# Fitting a helical minibinder to a MoaD/ThiS family protein

A site built largely from strands and loops poses two chemical problems at once. Its exposed hydrophobic side chains need covering, while any backbone groups buried with them need hydrogen-bond partners to replace water. Here the site belongs to a MoaD/ThiS family protein from Candidatus Nitrosocosmicus sp. SS, and the binder is a 77-residue helical miniprotein.

Target sequence: MQIVVKMTSSIQIKMLYFAQVRDITQIPNEVLEIKQNSSTKDLLTLLYNKYPKLKDEKNLSISINCLISNSDIVLRNLDEVALLPPISGG

Starting binder: SIEDEIEQLRYMRDIYRRSHPNFADLQAELAQARASGAPAARIAELESMVAGVPVEESRAQLGGIIRRIAELEARLQ

Modelled complex:
Amino acid sequence: MQIVVKMTSSIQIKMLYFAQVRDITQIPNEVLEIKQNSSTKDLLTLLYNKYPKLKDEKNLSISINCLISNSDIVLRNLDEVALLPPISGG
Amino acid sequence: SIEDEIEQLRYMRDIYRRSHPNFADLQAELAQARASGAPAARIAELESMVAGVPVEESRAQLGGIIRRIAELEARLQ
């Protein structure tokens, strides 16, 4: 009979990088595979480990699916997450 | 490239604009008034309206992004 693959323990997150964040990552975007039920905070921890210089960026904003997110939320498969550094002239 | 930088800034602008639509509209109107040489009284009125928008962390970012796009677009002309 058929074999049923029942569950994935991971989700895929589409990361978008801009401005000085892009200078740190040296890529404009990537797909990251993370554990199911990971939150925004968990994703940031993973990114800080992957790109340690991101810790030096003060006041990064995060958008999820093109909306600014101010809270720690559980991410879903195929969520689009952008790291938005400040574009301040002063 | 300048075009690539403009495209990045437009994407970021659109994200911030969804959170601050009234501010984005006022800032764009102010930028247009300055570019077209509007009367000083009109510019002062718009500046006052922009300053009256409640301060949020992303408001300053949106204003900076709009200004930077205008600067880069002028360089392409």
């Amino acid at each position: 009979m058929q074999i049923v693959v029942k569950m994935t323990s991971s989700i895929q997150i589409k990361m978008l990088y801009f401005a000085q964040v892009r200078d740190i990552t040296q890529i404009p975007n990537e797909v990251l595979e993370i554990k199911q039920n990971s939150s925004t905070k968990d994703l940031l921890t993973l990114l800080y480990n992957k790109y340690p210089k991101l810790k030096d960026e003060k006041n990064l904003s995060i958008s999820i699916n093109c909306l600014i997110s101010n809270s720690d939320i559980v991410l879903r498969n195929l969520d689009e997450v952008a790291l938005l550094p400040p574009i301040s002239g002063g | 490239s300048i075009e690539d930088e403009i495209e990045q800034l437009r994407y970021m602008r659109d994200i911030y604009r969804r959170s601050h639509p009234n501010f984005a509209d006022l800032q764009a109107e102010l930028a247009q008034a300055r570019a077209s040489g509007a009367p000083a009284a009109r510019i002062a009125e718009l500046e006052s309206m922009v300053a009256g928008v409640p301060v949020e962390e992303s408001r300053a970012q949106l204003g900076g992004i709009i200004r930077r796009i205008a600067e880069l677009e002028a360089r392409l002309q």

All structures and binding changes are computed predictions, not measurements. Each mutant is made from, and compared with, the best design so far, called the template. Residues belong to the binder unless marked as the target's.

## Across the three helices

The p.Tyr11Val/p.Ile15Ser/p.Tyr16Gln mutant is predicted to bind less avidly than the starting design, which remains the template. It strips hydrophobic bulk from helix 1, but neither design can be placed reliably on the target, so contacts cannot explain the decline.

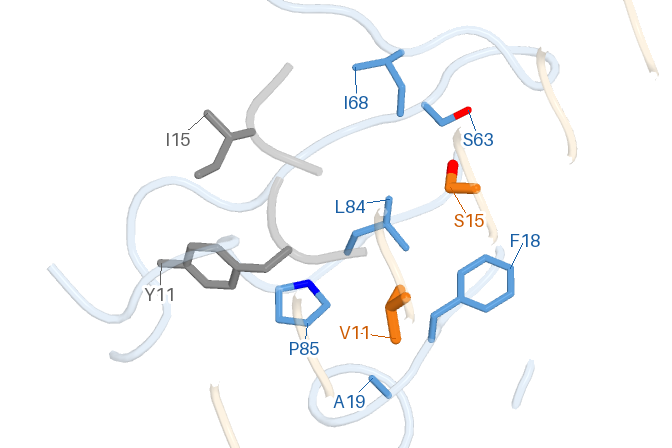
The p.Tyr11Val/p.Ile15Ser mutations near target Phe18 and Leu84, with the old binder laid onto the new pose (old side chains gray, new ones orange, target residues blue). Dashes in these pictures mark polar contacts in a single prediction; a bond that most other predictions lack is treated as absent in the text.

The p.Ala24Pro/p.Met49Arg pair is a predicted improvement and becomes the template. The binder now has a defined position, with Arg49 of helix 2 against target Ile73 and Pro24 making no lasting contact. Arginine's long hydrocarbon stem can cover a hydrophobic neighbor while its charge stays solvated, though either mutation could be responsible.

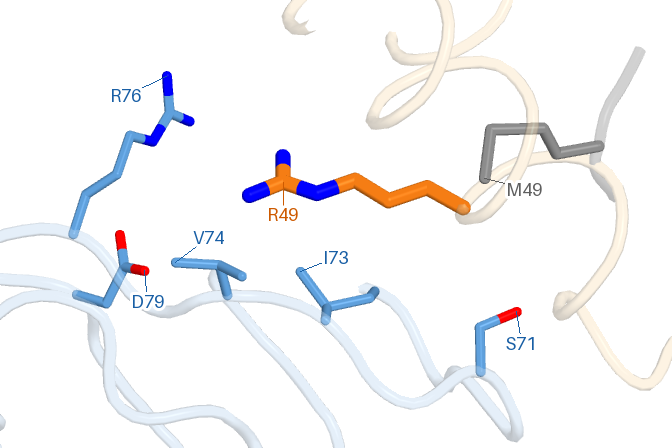
The p.Met49Arg mutation near target Ile73 and Arg76, with the old binder laid onto the new pose.

Should p.Ser58Asn/p.Gly64Asn be adopted, the target is expected to be held more tightly, so both helix 3 mutations are kept. Position 58 only grazes target Ile68 either way. Gly64 hardly reaches target Ile87, whereas Asn64 hydrogen-bonds to its backbone and lies along target Ile87, Ser88 and Gly89. An amide suits exposed loop backbone, although its contribution is not isolated here.

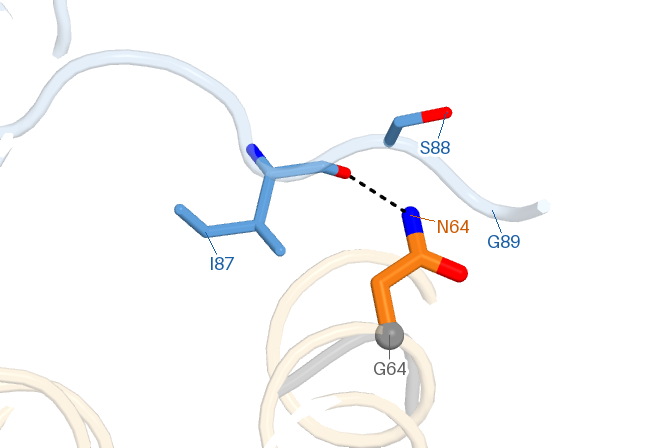
The p.Gly64Asn mutation beside target Ile87, Ser88 and Gly89.

## The hydrophobic center and its charged flank

The p.Tyr16Gly/p.Pro54Ala mutant is predicted to bind far less avidly and is discarded. In the template, Tyr16 covers target Ile68 and Leu84, and the loop residue Pro54 meets target Ile68 and Asn70. The mutant has no reliable placement, plausibly because it both removes packing and loosens the backbone.

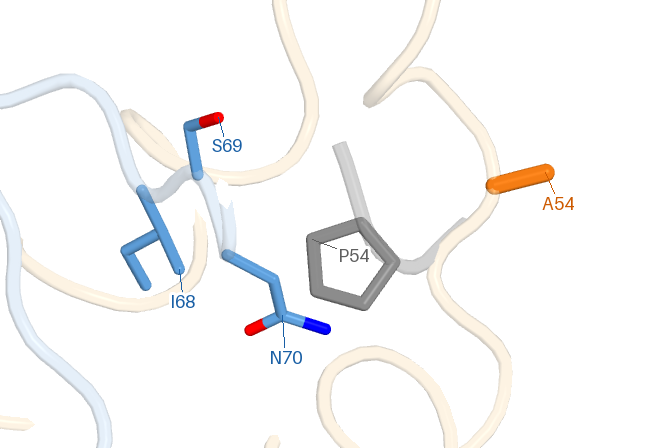
The p.Pro54Ala mutation near target Ile68 and Asn70, with the mutant laid onto the template's pose.

The p.Glu45Phe mutation is a large predicted setback, so Glu45 stays. This helix 2 glutamate forms a salt bridge with target Arg76, while phenylalanine finds no steady partner. A hydrogen bond from the Arg49 backbone to target Ser69 also disappears. These losses apparently outweigh any relief from separating the like charges of Arg42 and target Arg76.

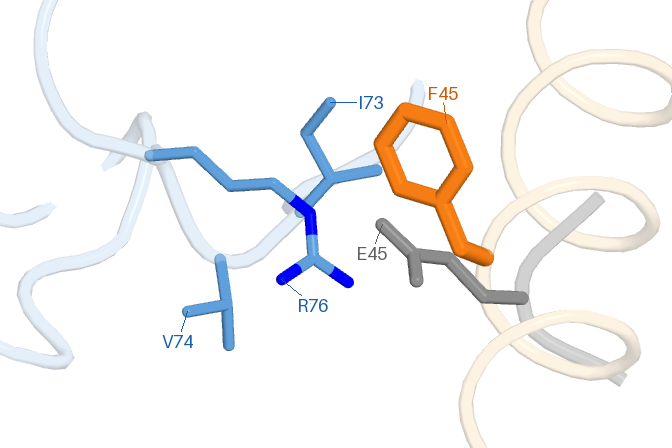
The p.Glu45Phe mutation beside target Ile73 and Arg76.

Should p.Met12Phe be adopted, the modelled hold on the target weakens, so Met12 stays. Methionine nestles among target Phe18, Leu84 and Ile87. Phenylalanine keeps these partners and adds target Pro85, but Gln8 loses its packing against target Arg22. A rigid ring may fit less comfortably than a flexible chain, even while touching more.

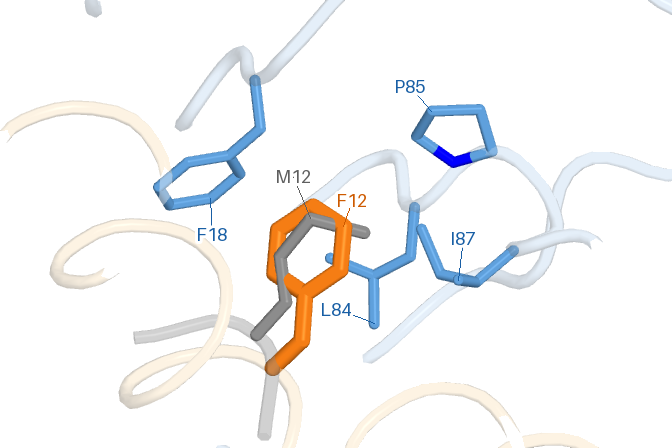
The p.Met12Phe mutation among target Phe18, Leu84, Pro85 and Ile87.

The p.Tyr16Ala/p.Glu45Ile mutant is predicted to bind far less avidly and is dropped. It removes both the ring covering target Ile68 and Leu84 and the charge paired with target Arg76, and no dependable binding geometry remains. Either loss could contribute.

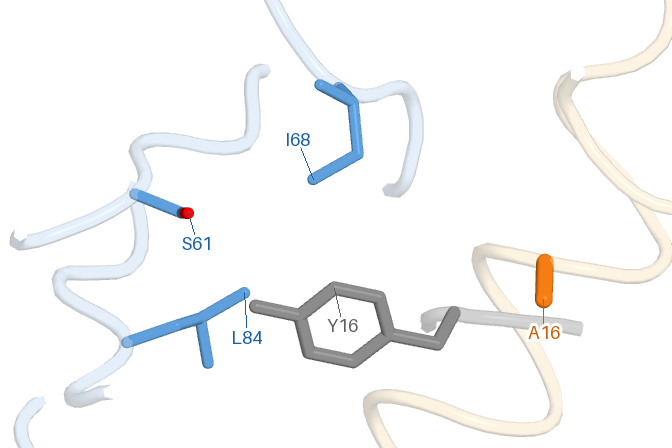
The p.Tyr16Ala mutation near target Ser61, Ile68 and Leu84.

## Helix 1 and the interface rim

The p.Tyr11Phe mutation is predicted to be a wash and is not kept. Both rings rest on target Leu16 and Phe18, suggesting that the hydroxyl adds little.

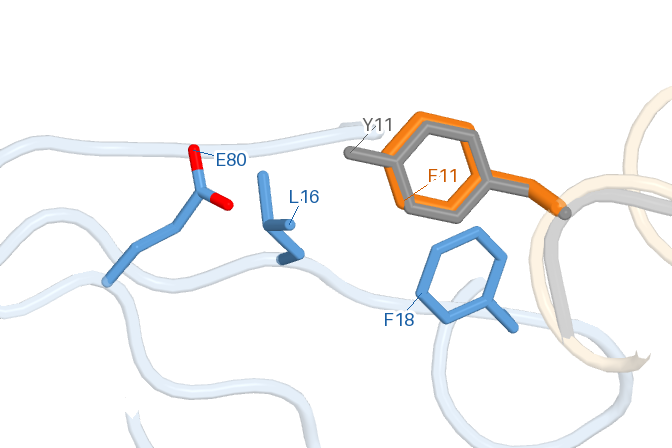
The p.Tyr11Phe mutation beside target Leu16 and Phe18.

With p.Tyr11Glu, the target is expected to be held more tightly, and this mutant becomes the template. Glu11 gives up target Leu16 but still touches target Phe18, which Ile15 now also reaches. Farther along, the Ser19 backbone and Asn22 gain hydrogen bonds to the backbone of target Cys66. Removing the ring may let helix 1 settle into a better position.

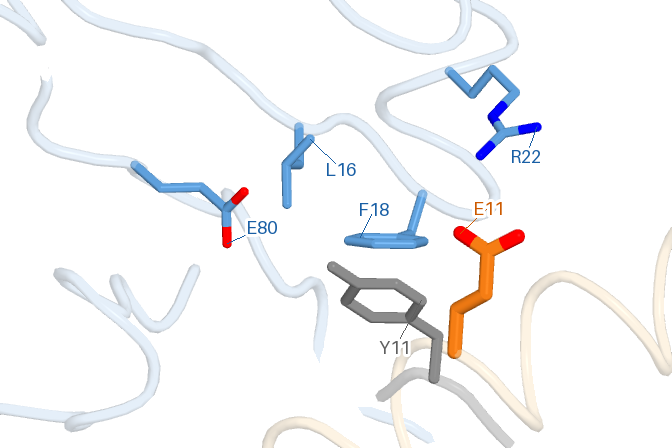
The p.Tyr11Glu mutation near target Leu16, Phe18 and Arg22.

The p.Arg18Tyr/p.Ser48Lys mutant is predicted to bind less avidly and is set aside. Position 18 contacts target Cys66 either way. Lys48 retains a backbone hydrogen bond to target Ser71 and adds a bond to the backbone of target Asp72. However, Asn22 loses its bond to target Cys66 and Arg49 leaves target Ile73, which may outweigh the gains.

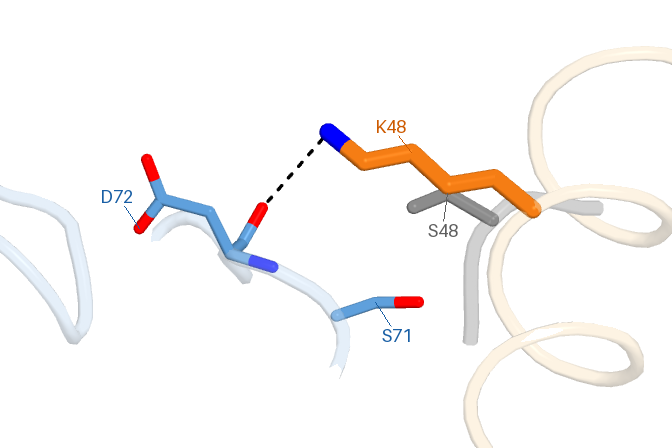
The p.Ser48Lys mutation beside target Ser71 and Asp72.

Should p.Ser19Asn/p.Phe23Glu be adopted, a weaker hold is predicted, so the template stands. Asn19 still bonds to the backbone of target Ile68, but the bonds from positions 19 and 22 to target Cys66 vanish. Position 23 only brushes target Leu67 in both designs. Serine's small size may permit a closer backbone approach, though the mutations are not tested separately.

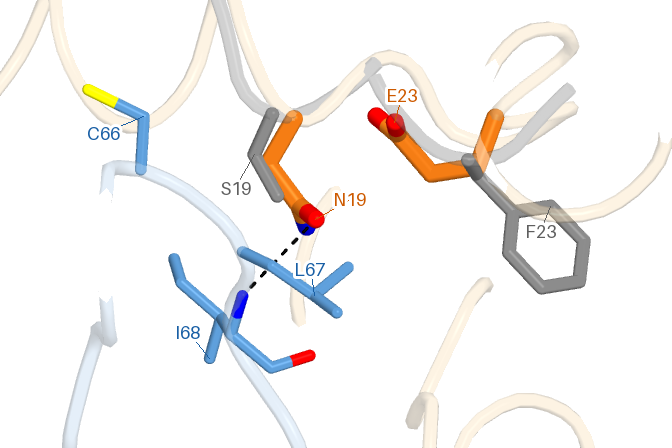
The p.Ser19Asn/p.Phe23Glu mutations near target Cys66, Leu67 and Ile68.

The p.Glu11Ile/p.Asn58Val pair is a predicted setback and is rejected. The new hydrophobic side chains keep their predecessors' partners, target Phe18 and Ile68 respectively. Yet Ser19 and Asn22 lose their bonds to target Cys66, as does Ser48 to target Ser71, suggesting an unfavorable shift of the binder.

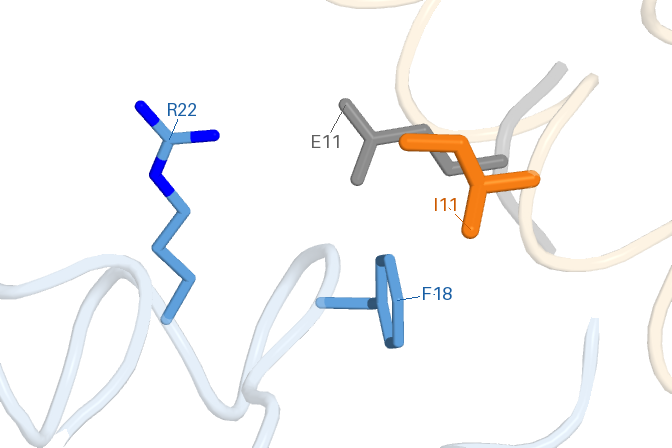
The p.Glu11Ile mutation beside target Phe18 and Arg22.

The p.His20Phe mutant is predicted to bind more avidly and becomes the template. Neither side chain contacts the target consistently. Elsewhere, Arg68 reaches target Ile87 and Pro54 leaves target Asn70, an exchange that does not clearly explain the gain.

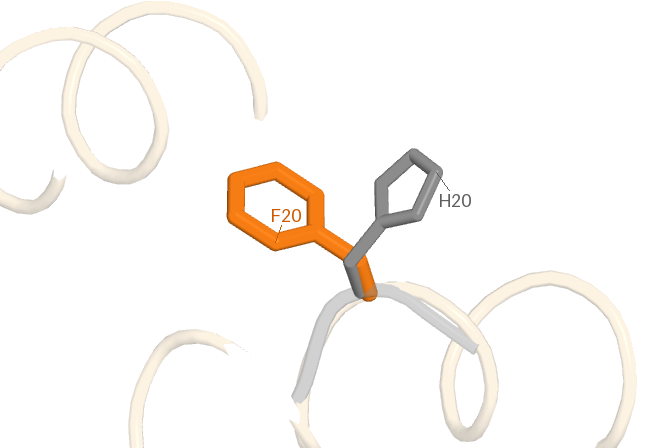
The p.His20Phe mutation, with no target residue close enough to draw.

## The binding face and its surroundings

The p.Glu11Ser/p.Met12Asp pair is a large predicted setback and is discarded. The binder no longer docks convincingly. Aspartate puts a short, charged side chain where methionine covers target Phe18, Leu84 and Ile87. Burying that charge is probably costly, though Ser11 may share the blame.

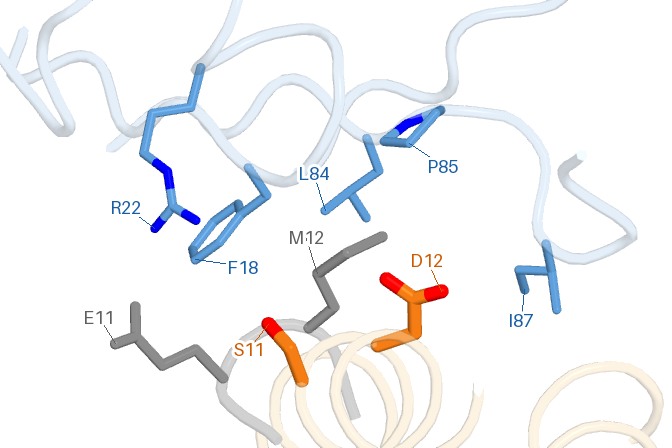
The p.Glu11Ser/p.Met12Asp mutations near target Phe18, Leu84 and Ile87.

Should p.Pro21Ala/p.Asp25Leu/p.Ile66Glu be adopted, the modelled hold tightens, so all three enter the template. None of these positions has a stable target contact before or after. The Arg49 backbone bonds to target Ser69 and Pro54 returns to target Asn70, while other contacts lapse. The benefit may be indirect, perhaps through helix shape.

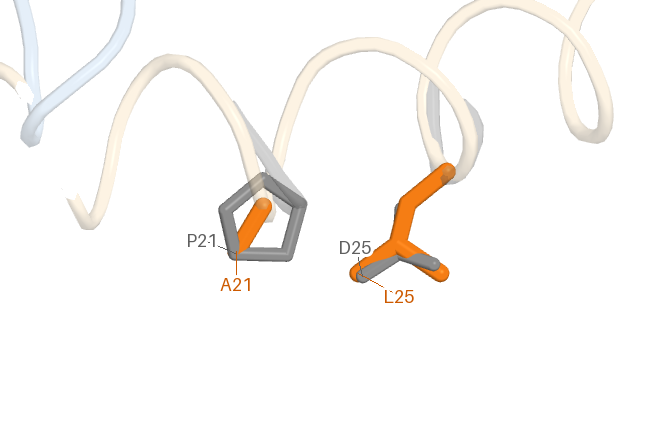
The p.Pro21Ala/p.Asp25Leu mutations, with no target residue close enough to draw.

The p.Phe23Tyr/p.Pro54Thr mutant is predicted to bind about as well as the template, which is retained. Position 23 still only skims target Leu67. Threonine touches target Asn70 less than proline does, possibly offset by a regained hydrogen bond from the Gly52 backbone to target Ser71.

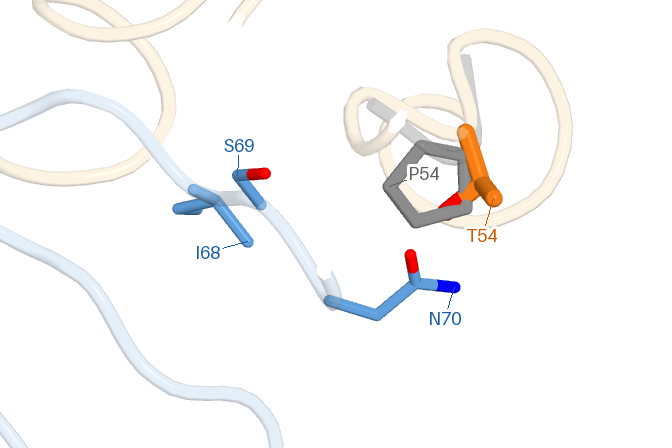
The p.Pro54Thr mutation beside target Ile68, Ser69 and Asn70.

The p.Met12Phe/p.Asn58Thr/p.Gln61Arg combination is a large predicted setback and is not kept. Gln61 lies against target Pro86 and bonds to the backbone of target Ile87, whereas Arg61 bonds to target Ser61 instead. Thr58 nearly loses target Ile68. Phe12 again broadens its own contacts while Gln8 loses its hold, here on target Ala19 and Arg22. All three mutations may contribute.

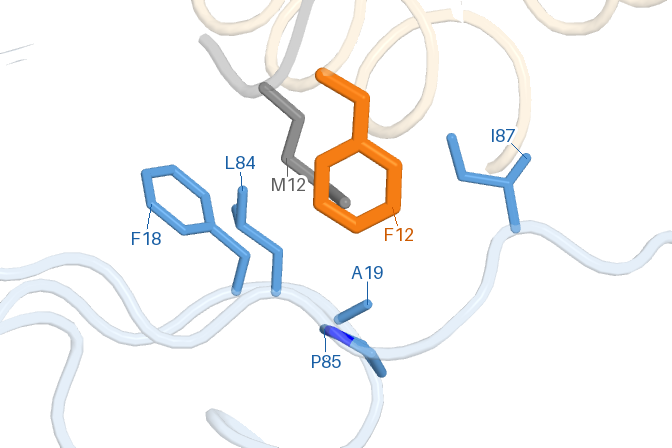
The p.Met12Phe mutation among target Phe18, Ala19, Leu84 and Ile87.

With p.Glu11Thr/p.Glu66Ile, the target is expected to be held about equally tightly, and the template is unchanged. Threonine touches target Phe18 as glutamate does, and position 66 still has no steady partner. Unless the two effects cancel, neither negative charge is essential.

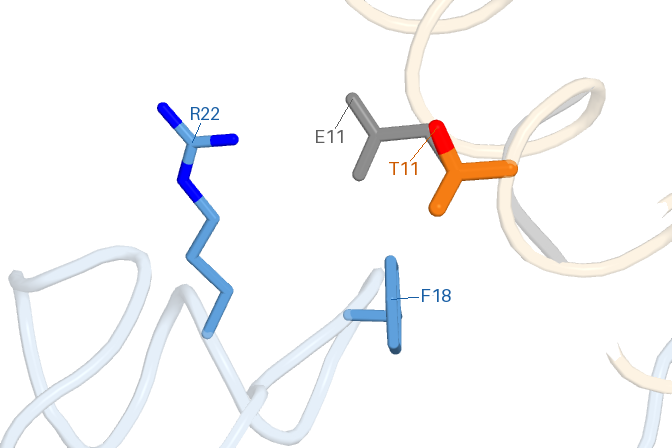
The p.Glu11Thr mutation beside target Phe18 and Arg22.

## The whole interface

The best design carries p.Tyr11Glu/p.His20Phe/p.Pro21Ala/p.Ala24Pro/p.Asp25Leu/p.Met49Arg/p.Ser58Asn/p.Gly64Asn/p.Ile66Glu. It has a confidently modelled interface and is predicted to bind far better than the start.

Final binder: SIEDEIEQLREMRDIYRRSFANFPLLQAELAQARASGAPAARIAELESRVAGVPVEENRAQLGNIERRIAELEARLQ

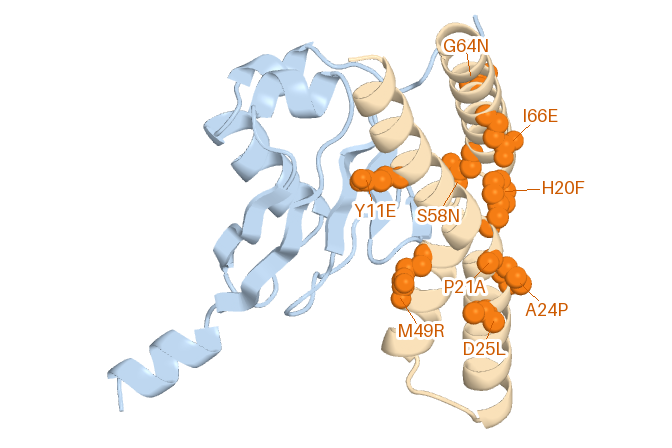
The final complex, with the target pale blue, the binder pale orange and side chains that differ from the start as orange spheres.

The predictions favor a hydrophobic stripe on helix 1, with flexible Met12, aliphatic Ile15 and aromatic Tyr16 together covering target Phe18, Ile68, Leu84 and Ile87. Beside it, position 11 appears to suit a modest polar side chain, glutamate or threonine, better than a ring.

Around that center, they favor polar partners for the target's backbone: small Ser19 and the Asn22 amide at target Cys66, and the Gln61 and Asn64 amides at target Ile87. On helix 2, they favor an acid at position 45 facing target Arg76, with the long Arg49 side chain against target Ile73.

They disfavor phenylalanine at position 12 and losing the Glu45 salt bridge. On the less direct evidence of combined mutations, they also disfavor aspartate at 12, truncating Tyr16, enlarging Ser19 and arginine at 61. For this target, an added local contact is a doubtful bargain whenever it costs hydrogen bonds elsewhere along the interface.